User: The target is a ribonuclease P protein component, with this sequence: MARLSEDRSFFLKKSGDIERVKKTGRRLPTPLFNLMSCRSDMPHARVGVIVGKRLGGAVVRNRAKRLFRELARRVRGRLVPGRDLLIFPRHGALEAAPLVLQEAWLAALRQQALMRSSEEA
The starting design is a 66-residue minibinder: QEELSDEELLYIINILYLIAVMSDDERLKKLAKDLLKEVKERAKKEGNKELFEMIEEILESLKKQQ

Predicted structure:
């Protein structure tokens, strides 16, 4: 019960929320994906993965969505609260070695100040 | 001479980007940015518009970060 509730509240689904982040968010381009983020009134971070037709067919798009949802899930407890994030995978993310993609993801989160410090200052 | 695949180029670009973002060595960061500019110019000569535009966005983003 708690786990299903946490997943439902963690991943952005409503088009209004997604459109708000698209229009007002701060954009960070990287070689493997684009990241957008903005503030929200939610007590925790939320993440949406946006895959367009340019990425490929349905199999490719579903794989990209699953990959980035898993990456997001792995850092859920470390994300700064009150942030909505959108991830836009590029084609290269599907070809990158897992460790390379993971490092790029973490670097992008740090660049946007979206990671909580292990020591609160 | 030898041609790098798109995947190999993306690997190199991502490594250079990470150096430019994360290194503590200012000379290494500058070198990484200069190499990204060289890859951008090669992409332009080869007509690789998507790669050229991606690198240009990345370099612009790096200017804002210092």
């Amino acid at each position: 019960m708690a786990r299903l509730s946490e997943d439902r509240s963690f991943f952005l689904k409503k088009s209004g929320d997604i459109e708000r982040v698209k229009k007002t968010g701060r954009r960070l381009p990287t070689p493997l994906f684009n990241l957008m983020s903005c503030r929200s009134d939610m007590p925790h971070a939320r993440v949406g993965v946006i895959v367009g037709k340019r990425l490929g067919g349905a199999v490719v798009r579903n794989r990209a969505k699953r990959l980035f949802r898993e990456l997001a899930r792995r850092v859920r407890g470390r994300l700064v609260p009150g942030r909505d994030l959108l991830i836009f995978p590029r084609h290269g993310a599907l070809e990158a070695a897992p460790l390379v993609l993971q490092e790029a993801w973490l670097a992008a989160l740090r660049q946007q100040a979206l990671m909580r410090s292990s020591e609160e200052a | 001479q030898e041609e790098l695949s798109d995947e190999e180029l993306l690997y190199i670009i991502n490594i250079l980007y990470l150096i430019a973002v994360m290194s503590d060595d200012e000379r290494l960061k500058k070198l990484a940015k200069d190499l990204l500019k060289e890859v951008k110019e090669r992409a332009k000569k080869e007509g690789n518009k998507e790669l050229f535009e991606m690198i240009e966005e990345i370099l612009e983003s790096l200017k804002k970060q210092q």
Where is the site?

Expert: It spans the target's strand and loop from Arg27 to Leu32, the region around Arg90, and a helical face from Val100 to Gln111. All structures and outcomes here come from computation, not from experiment.

User: What does E57P do, in the binder's third helix?

Expert: The start has no reliable pose, so Glu57's partners are unknown. The mutation is predicted to be deleterious. The pose stays uncertain, and proline may disrupt the helix.

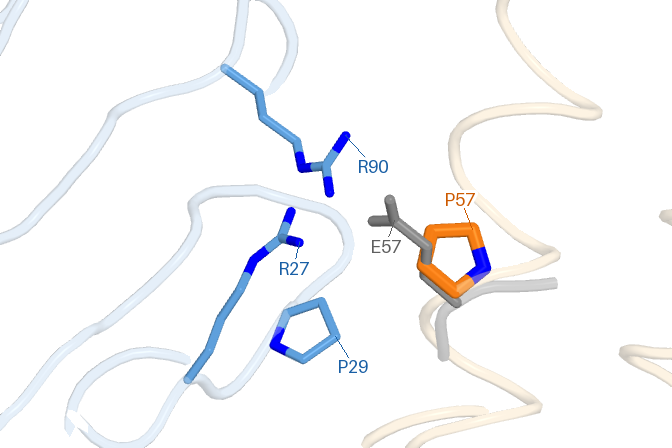
E57P with target Arg27, Pro29 and Arg90; close-ups show old side chains in gray, new ones in orange and target residues in blue. The close-ups each come from a single predicted structure, whose polar contacts are dashed; the description keeps to bonds found in a majority of the models.

User: And E57S?

Expert: Again there are no contacts to go on. This variant is predicted to bind worse than the start. It cannot be placed confidently either, though serine's low helix propensity could contribute.

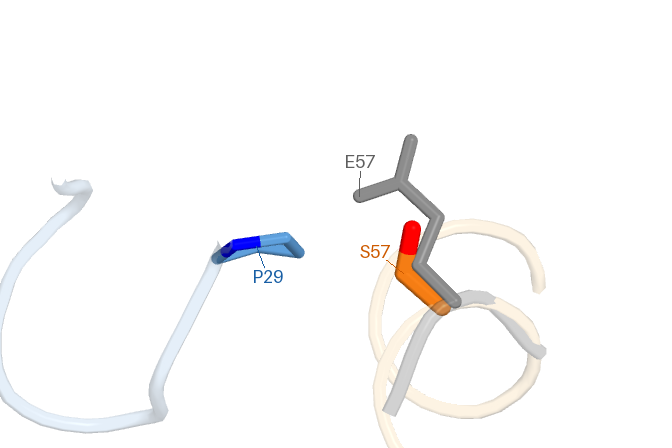
E57S with target Pro29, the old binder laid onto the new pose.

User: What about Y17W, in the first helix?

Expert: Tyr17 has no established partners. Predicted affinity is far higher, and this variant becomes the parent for further mutations. Trp17 rests against target Thr30, Pro31, Ala104, Ala107 and Ala108, so its broad ring probably anchors the binder between strand and helix.

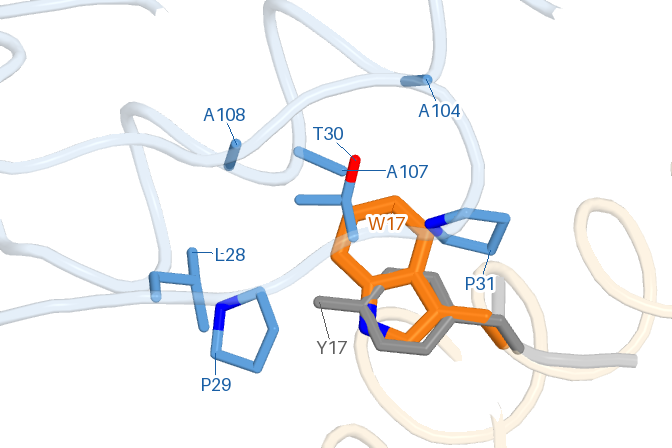
Y17W with target Thr30, Pro31, Ala104, Ala107 and Ala108.

User: How do E7M, N14D and L18G fare together?

Expert: Binder Glu7 lies near the target's like-charged Glu95, Asn14 touches its Pro31 and Leu32, and Leu18 grazes its helix. The combination is predicted to be strongly deleterious. No dependable pose remains; glycine may loosen the binder's helix, or aspartate may suit the nonpolar patch poorly.

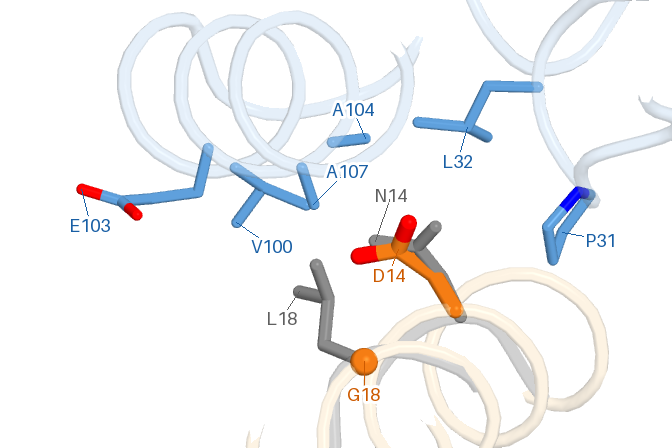
N14D and L18G overlaid on the parent's pose, with target Pro31, Leu32 and Glu103.

User: And Y11F, L18A and Q65P?

Expert: In the binder, Tyr11 has no steady partner, Leu18 skims the target's helix, and Gln65 hydrogen-bonds to target Gln111. Predicted affinity is lower. Phe11 meets target Val100, but Ala18 and Pro65 make no lasting contact, losses that may outweigh the gain.

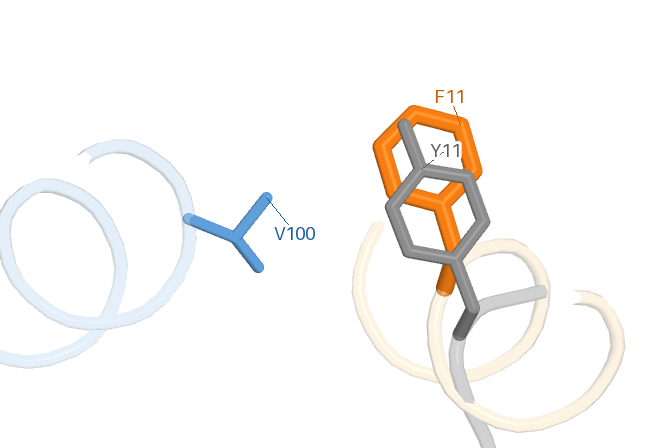
Y11F with target Val100.

User: What does M22E do?

Expert: Binder Met22 lies against target Ala107. The variant is predicted to bind worse. Glu22 keeps that contact and adds a salt bridge to target Arg110, so the contacts don't explain the result.

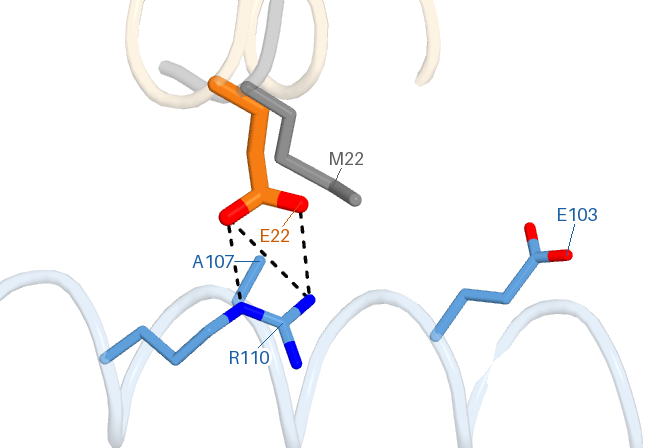
M22E with target Glu103, Ala107 and Arg110.

User: What about Y11R, N14Q and S61D?

Expert: Binder Tyr11 lacks a stable contact, while Asn14 touches target Pro31 and Leu32, and Ser61 touches target Pro29. Predicted affinity falls steeply. The pose becomes uncertain, perhaps because new charges approach nonpolar surface, but no single mutation can be blamed.

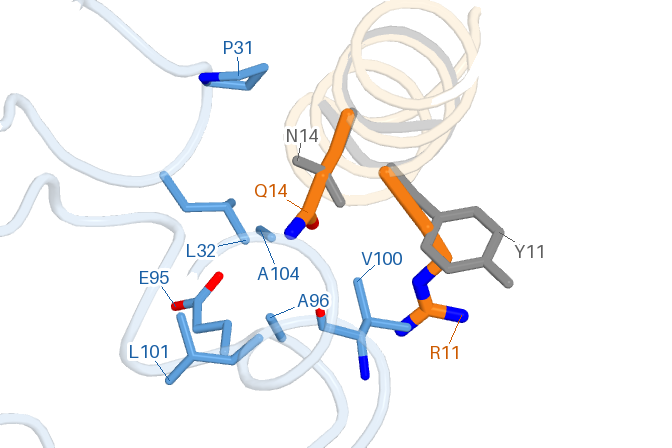
N14Q and Y11R overlaid on the parent's pose, with target Pro31, Leu32 and Val100.

User: And E57F with I58L?

Expert: Binder Glu57 forms salt bridges with target Arg27 and Arg90, and Ile58 covers target Pro29 to Pro31. The pair is predicted to bind far worse. It has no reliable placement, possibly through lost charge pairing or leucine's different shape.

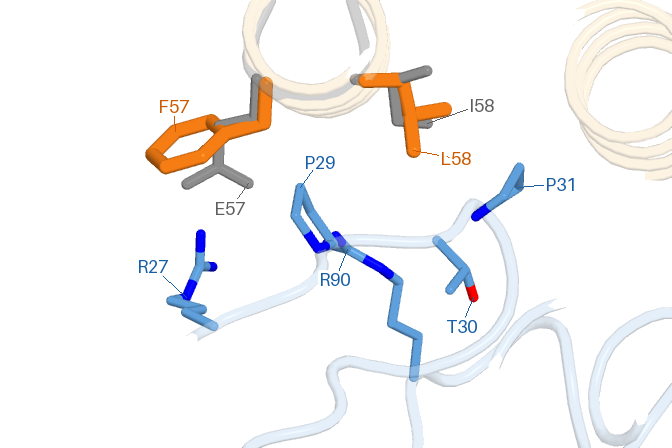
E57F and I58L overlaid on the parent's pose, with target Arg27, Pro29 to Pro31, and Arg90.

User: What happens with L10T?

Expert: Binder Leu10 sits against target Pro31, Leu32 and Gly92. The mutation is predicted to be neutral, and the parent stays. Thr10 only brushes the first two, suggesting that bulk here matters little.

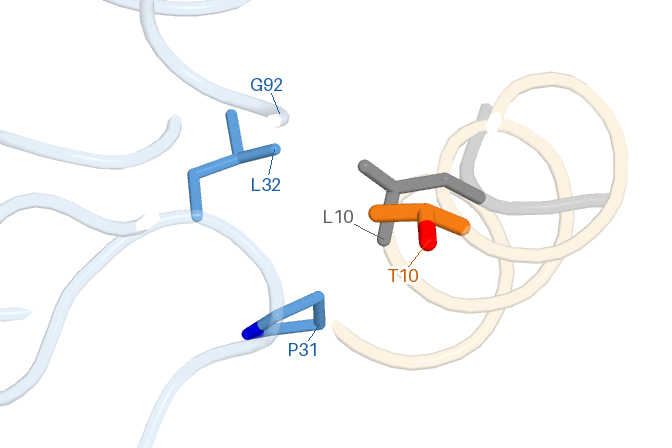
L10T with target Pro31, Leu32 and Gly92.

User: How about W17Y, V21L and S61W?

Expert: Binder Trp17 spans the target's strand and helix, while Val21 and Ser61 touch target Gln111 and Pro29 respectively. Predicted binding is much worse. Tyr17 and Trp61 hydrogen-bond to the target's backbone, and Leu21 still meets Gln111. However, position 17 loses the target's alanines, binder Asn14 loses Leu32, and binder Gln65 loses its hydrogen bond. The new bonds apparently cannot compensate.

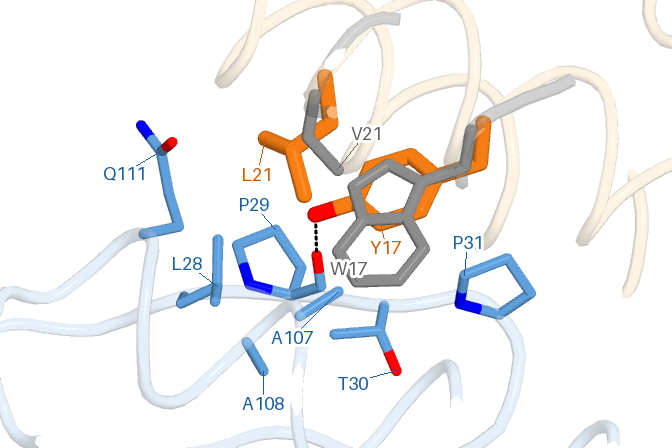
W17Y and V21L with target Pro29, Pro31, Ala107 and Gln111.

User: And E57N alone?

Expert: Binder Glu57 pairs with target Arg27 and Arg90 and touches Pro29. This mutation is predicted to be highly deleterious. The pose is no longer well defined, suggesting that this parent relies on the negative charge.

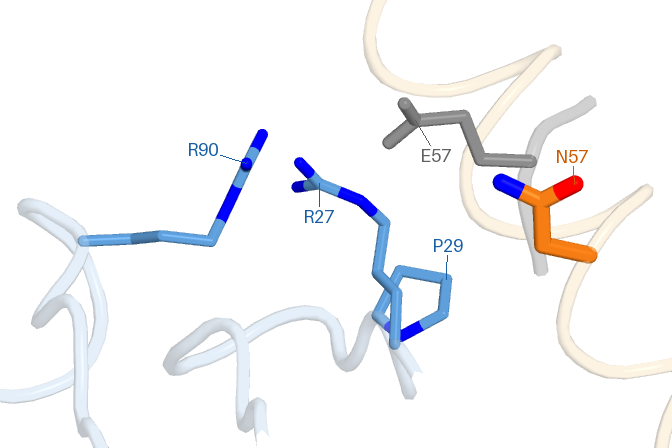
E57N with target Arg27, Pro29 and Arg90.

User: What about L10F, V21I and E57K?

Expert: Binder Leu10 touches the target's Pro31 loop, Val21 its Gln111, and Glu57 its two arginines. Predicted affinity is far lower. No trustworthy pose emerges; lysine may repel the arginines, although its effect isn't isolated.

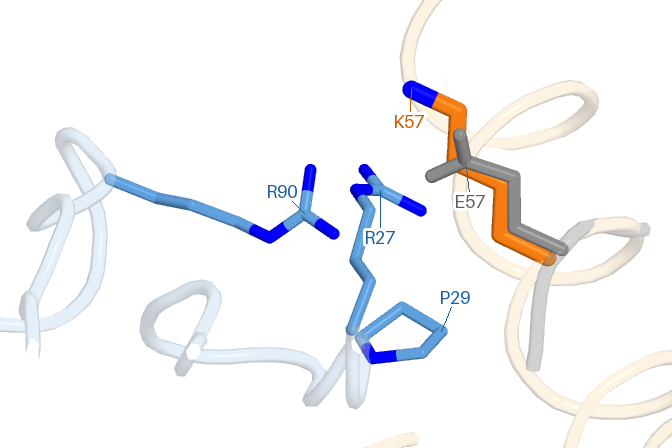
E57K overlaid on the parent's pose, with target Arg27, Pro29 and Arg90.

User: And N14T with I58V?

Expert: Binder Asn14 contacts target Pro31 and Leu32, and Ile58 lies along target Pro29 to Pro31. This variant is predicted to bind far better and becomes the parent. Thr14 meets target Leu32 and Val100, while Val58 keeps target Thr30 and Pro31. Compact, branched side chains may fit more snugly, though either mutation could be responsible.

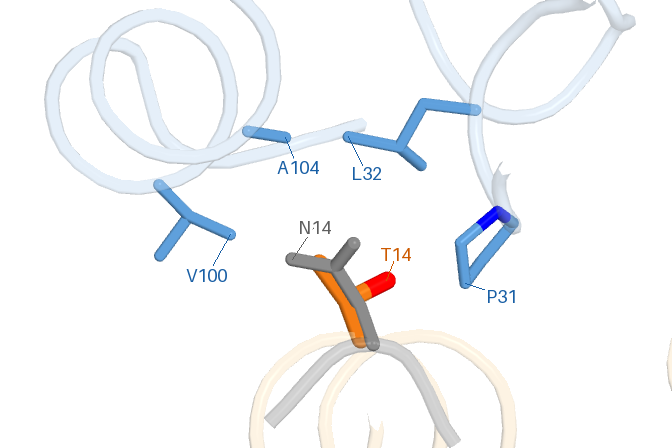
N14T with target Pro31, Leu32, Val100 and Ala104.

User: What do L10T, I13A and M22E do together?

Expert: Binder Leu10 and Ile13 both touch target Pro31, and Met22 touches target Ala107. The set is predicted to be beneficial, and all three carry forward. Thr10 and Ala13 only graze the target's loop, Glu22 pairs with target Arg110, and binder Val58 gains target Pro29. Less bulk may let the binder settle. Since neither L10T nor M22E helps the earlier parent alone, I13A or the changed context could explain the gain.

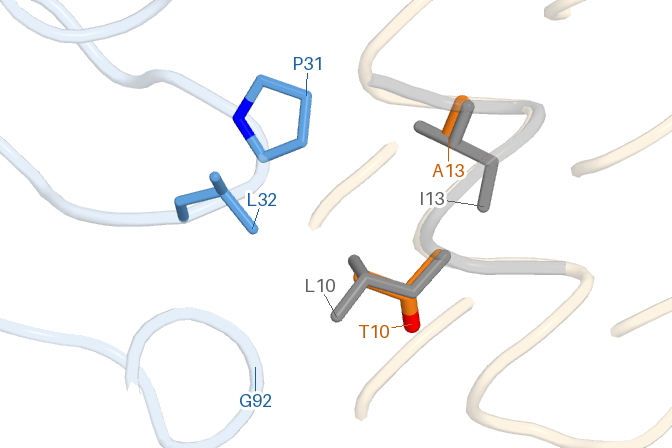
L10T and I13A with target Pro31, Leu32 and Gly92.

User: How about E57S with Q65N?

Expert: Binder Glu57 bridges target Arg27 and Arg90, and Gln65 hydrogen-bonds to target Gln111. Predicted affinity is about unchanged, so the parent stays. Those polar links vanish, while Ser57 keeps target Pro29 and binder Ala13 settles against target Pro31. The salt bridges seem dispensable here, and the contacts don't clearly explain the contrast with E57N.

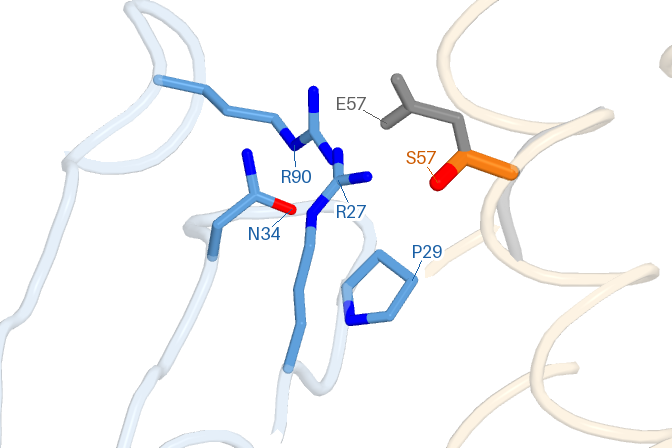
E57S with target Arg27, Pro29, Asn34 and Arg90.

User: And T14S, L18R and E22A?

Expert: Binder Thr14 touches target Pro31, Leu32 and Val100; Leu18 meets target Glu103; Glu22 meets target Ala107 and Arg110. The variant is predicted to bind much worse. Ser14 keeps only Pro31, and Ala22 has no steady partner. Arg18 reaches Ala107 and bonds to target Gln111, which loses its bond to binder Val21's backbone. The combined losses probably dominate.

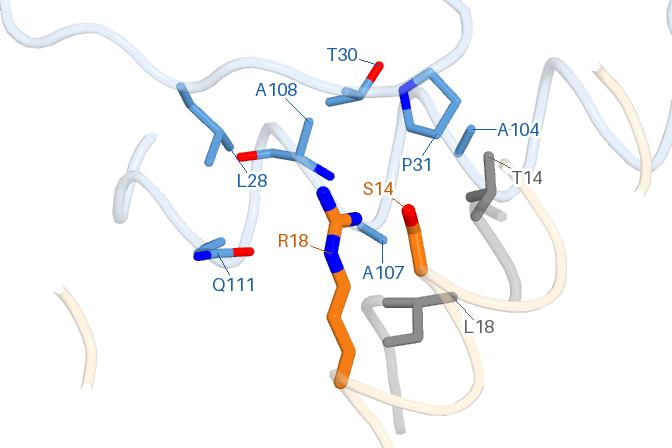
T14S and L18R with target Pro31, Ala107 and Gln111, the old binder laid onto the new pose.

User: What about W17E with E22Y?

Expert: Binder Trp17 covers target Thr30, Pro31 and the helix alanines, while Glu22 pairs with target Arg110. These mutations are predicted to be severely deleterious. The pose changes: Glu17 pairs with target Arg63 and Arg66, and Tyr22 contacts target Arg63, Leu94 and Glu95. A charge probably cannot replace the ring on that largely nonpolar patch.

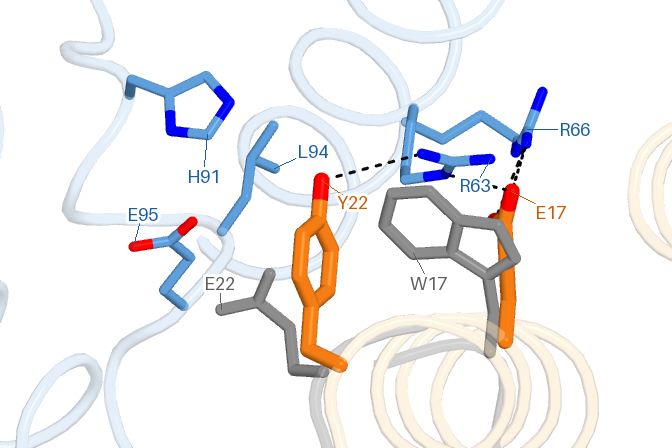
W17E and E22Y with target Arg63, Arg66, Leu94 and Glu95, the old binder laid onto the new pose.

User: Which design is best overall?

Expert: The one carrying L10T, I13A, N14T, Y17W, M22E and I58V, which has a confidently modelled interface and far higher predicted affinity than the start: QEELSDEELTYIATILWLIAVESDDERLKKLAKDLLKEVKERAKKEGNKELFEMIEEVLESLKKQQ

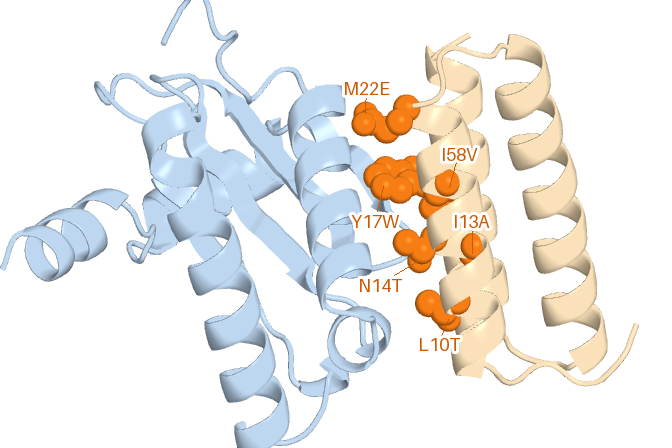
The final complex, with the target pale blue, the binder pale orange and side chains differing from the start as orange spheres.

User: What does this target want from a binder?

Expert: The predictions favor two helices gripping the target's Pro29 to Leu32 stretch and adjacent helix. The clearest preference is tryptophan at binder position 17, reaching from target Pro31 to the alanines. Around it, compact binder residues are favored in combination: Thr14 with Val58, and Thr10 and Ala13 with Glu22.

At the edges, binder Val21 and Gln65 meet target Gln111, and binder Glu22 and Glu57 pair with arginines, though the value of those salt bridges depends on context. The predictions argue against replacing Trp17, putting proline or glycine in the helices, placing charges on nonpolar patches, or facing the arginines with lysine, although most of that evidence comes from combined mutations.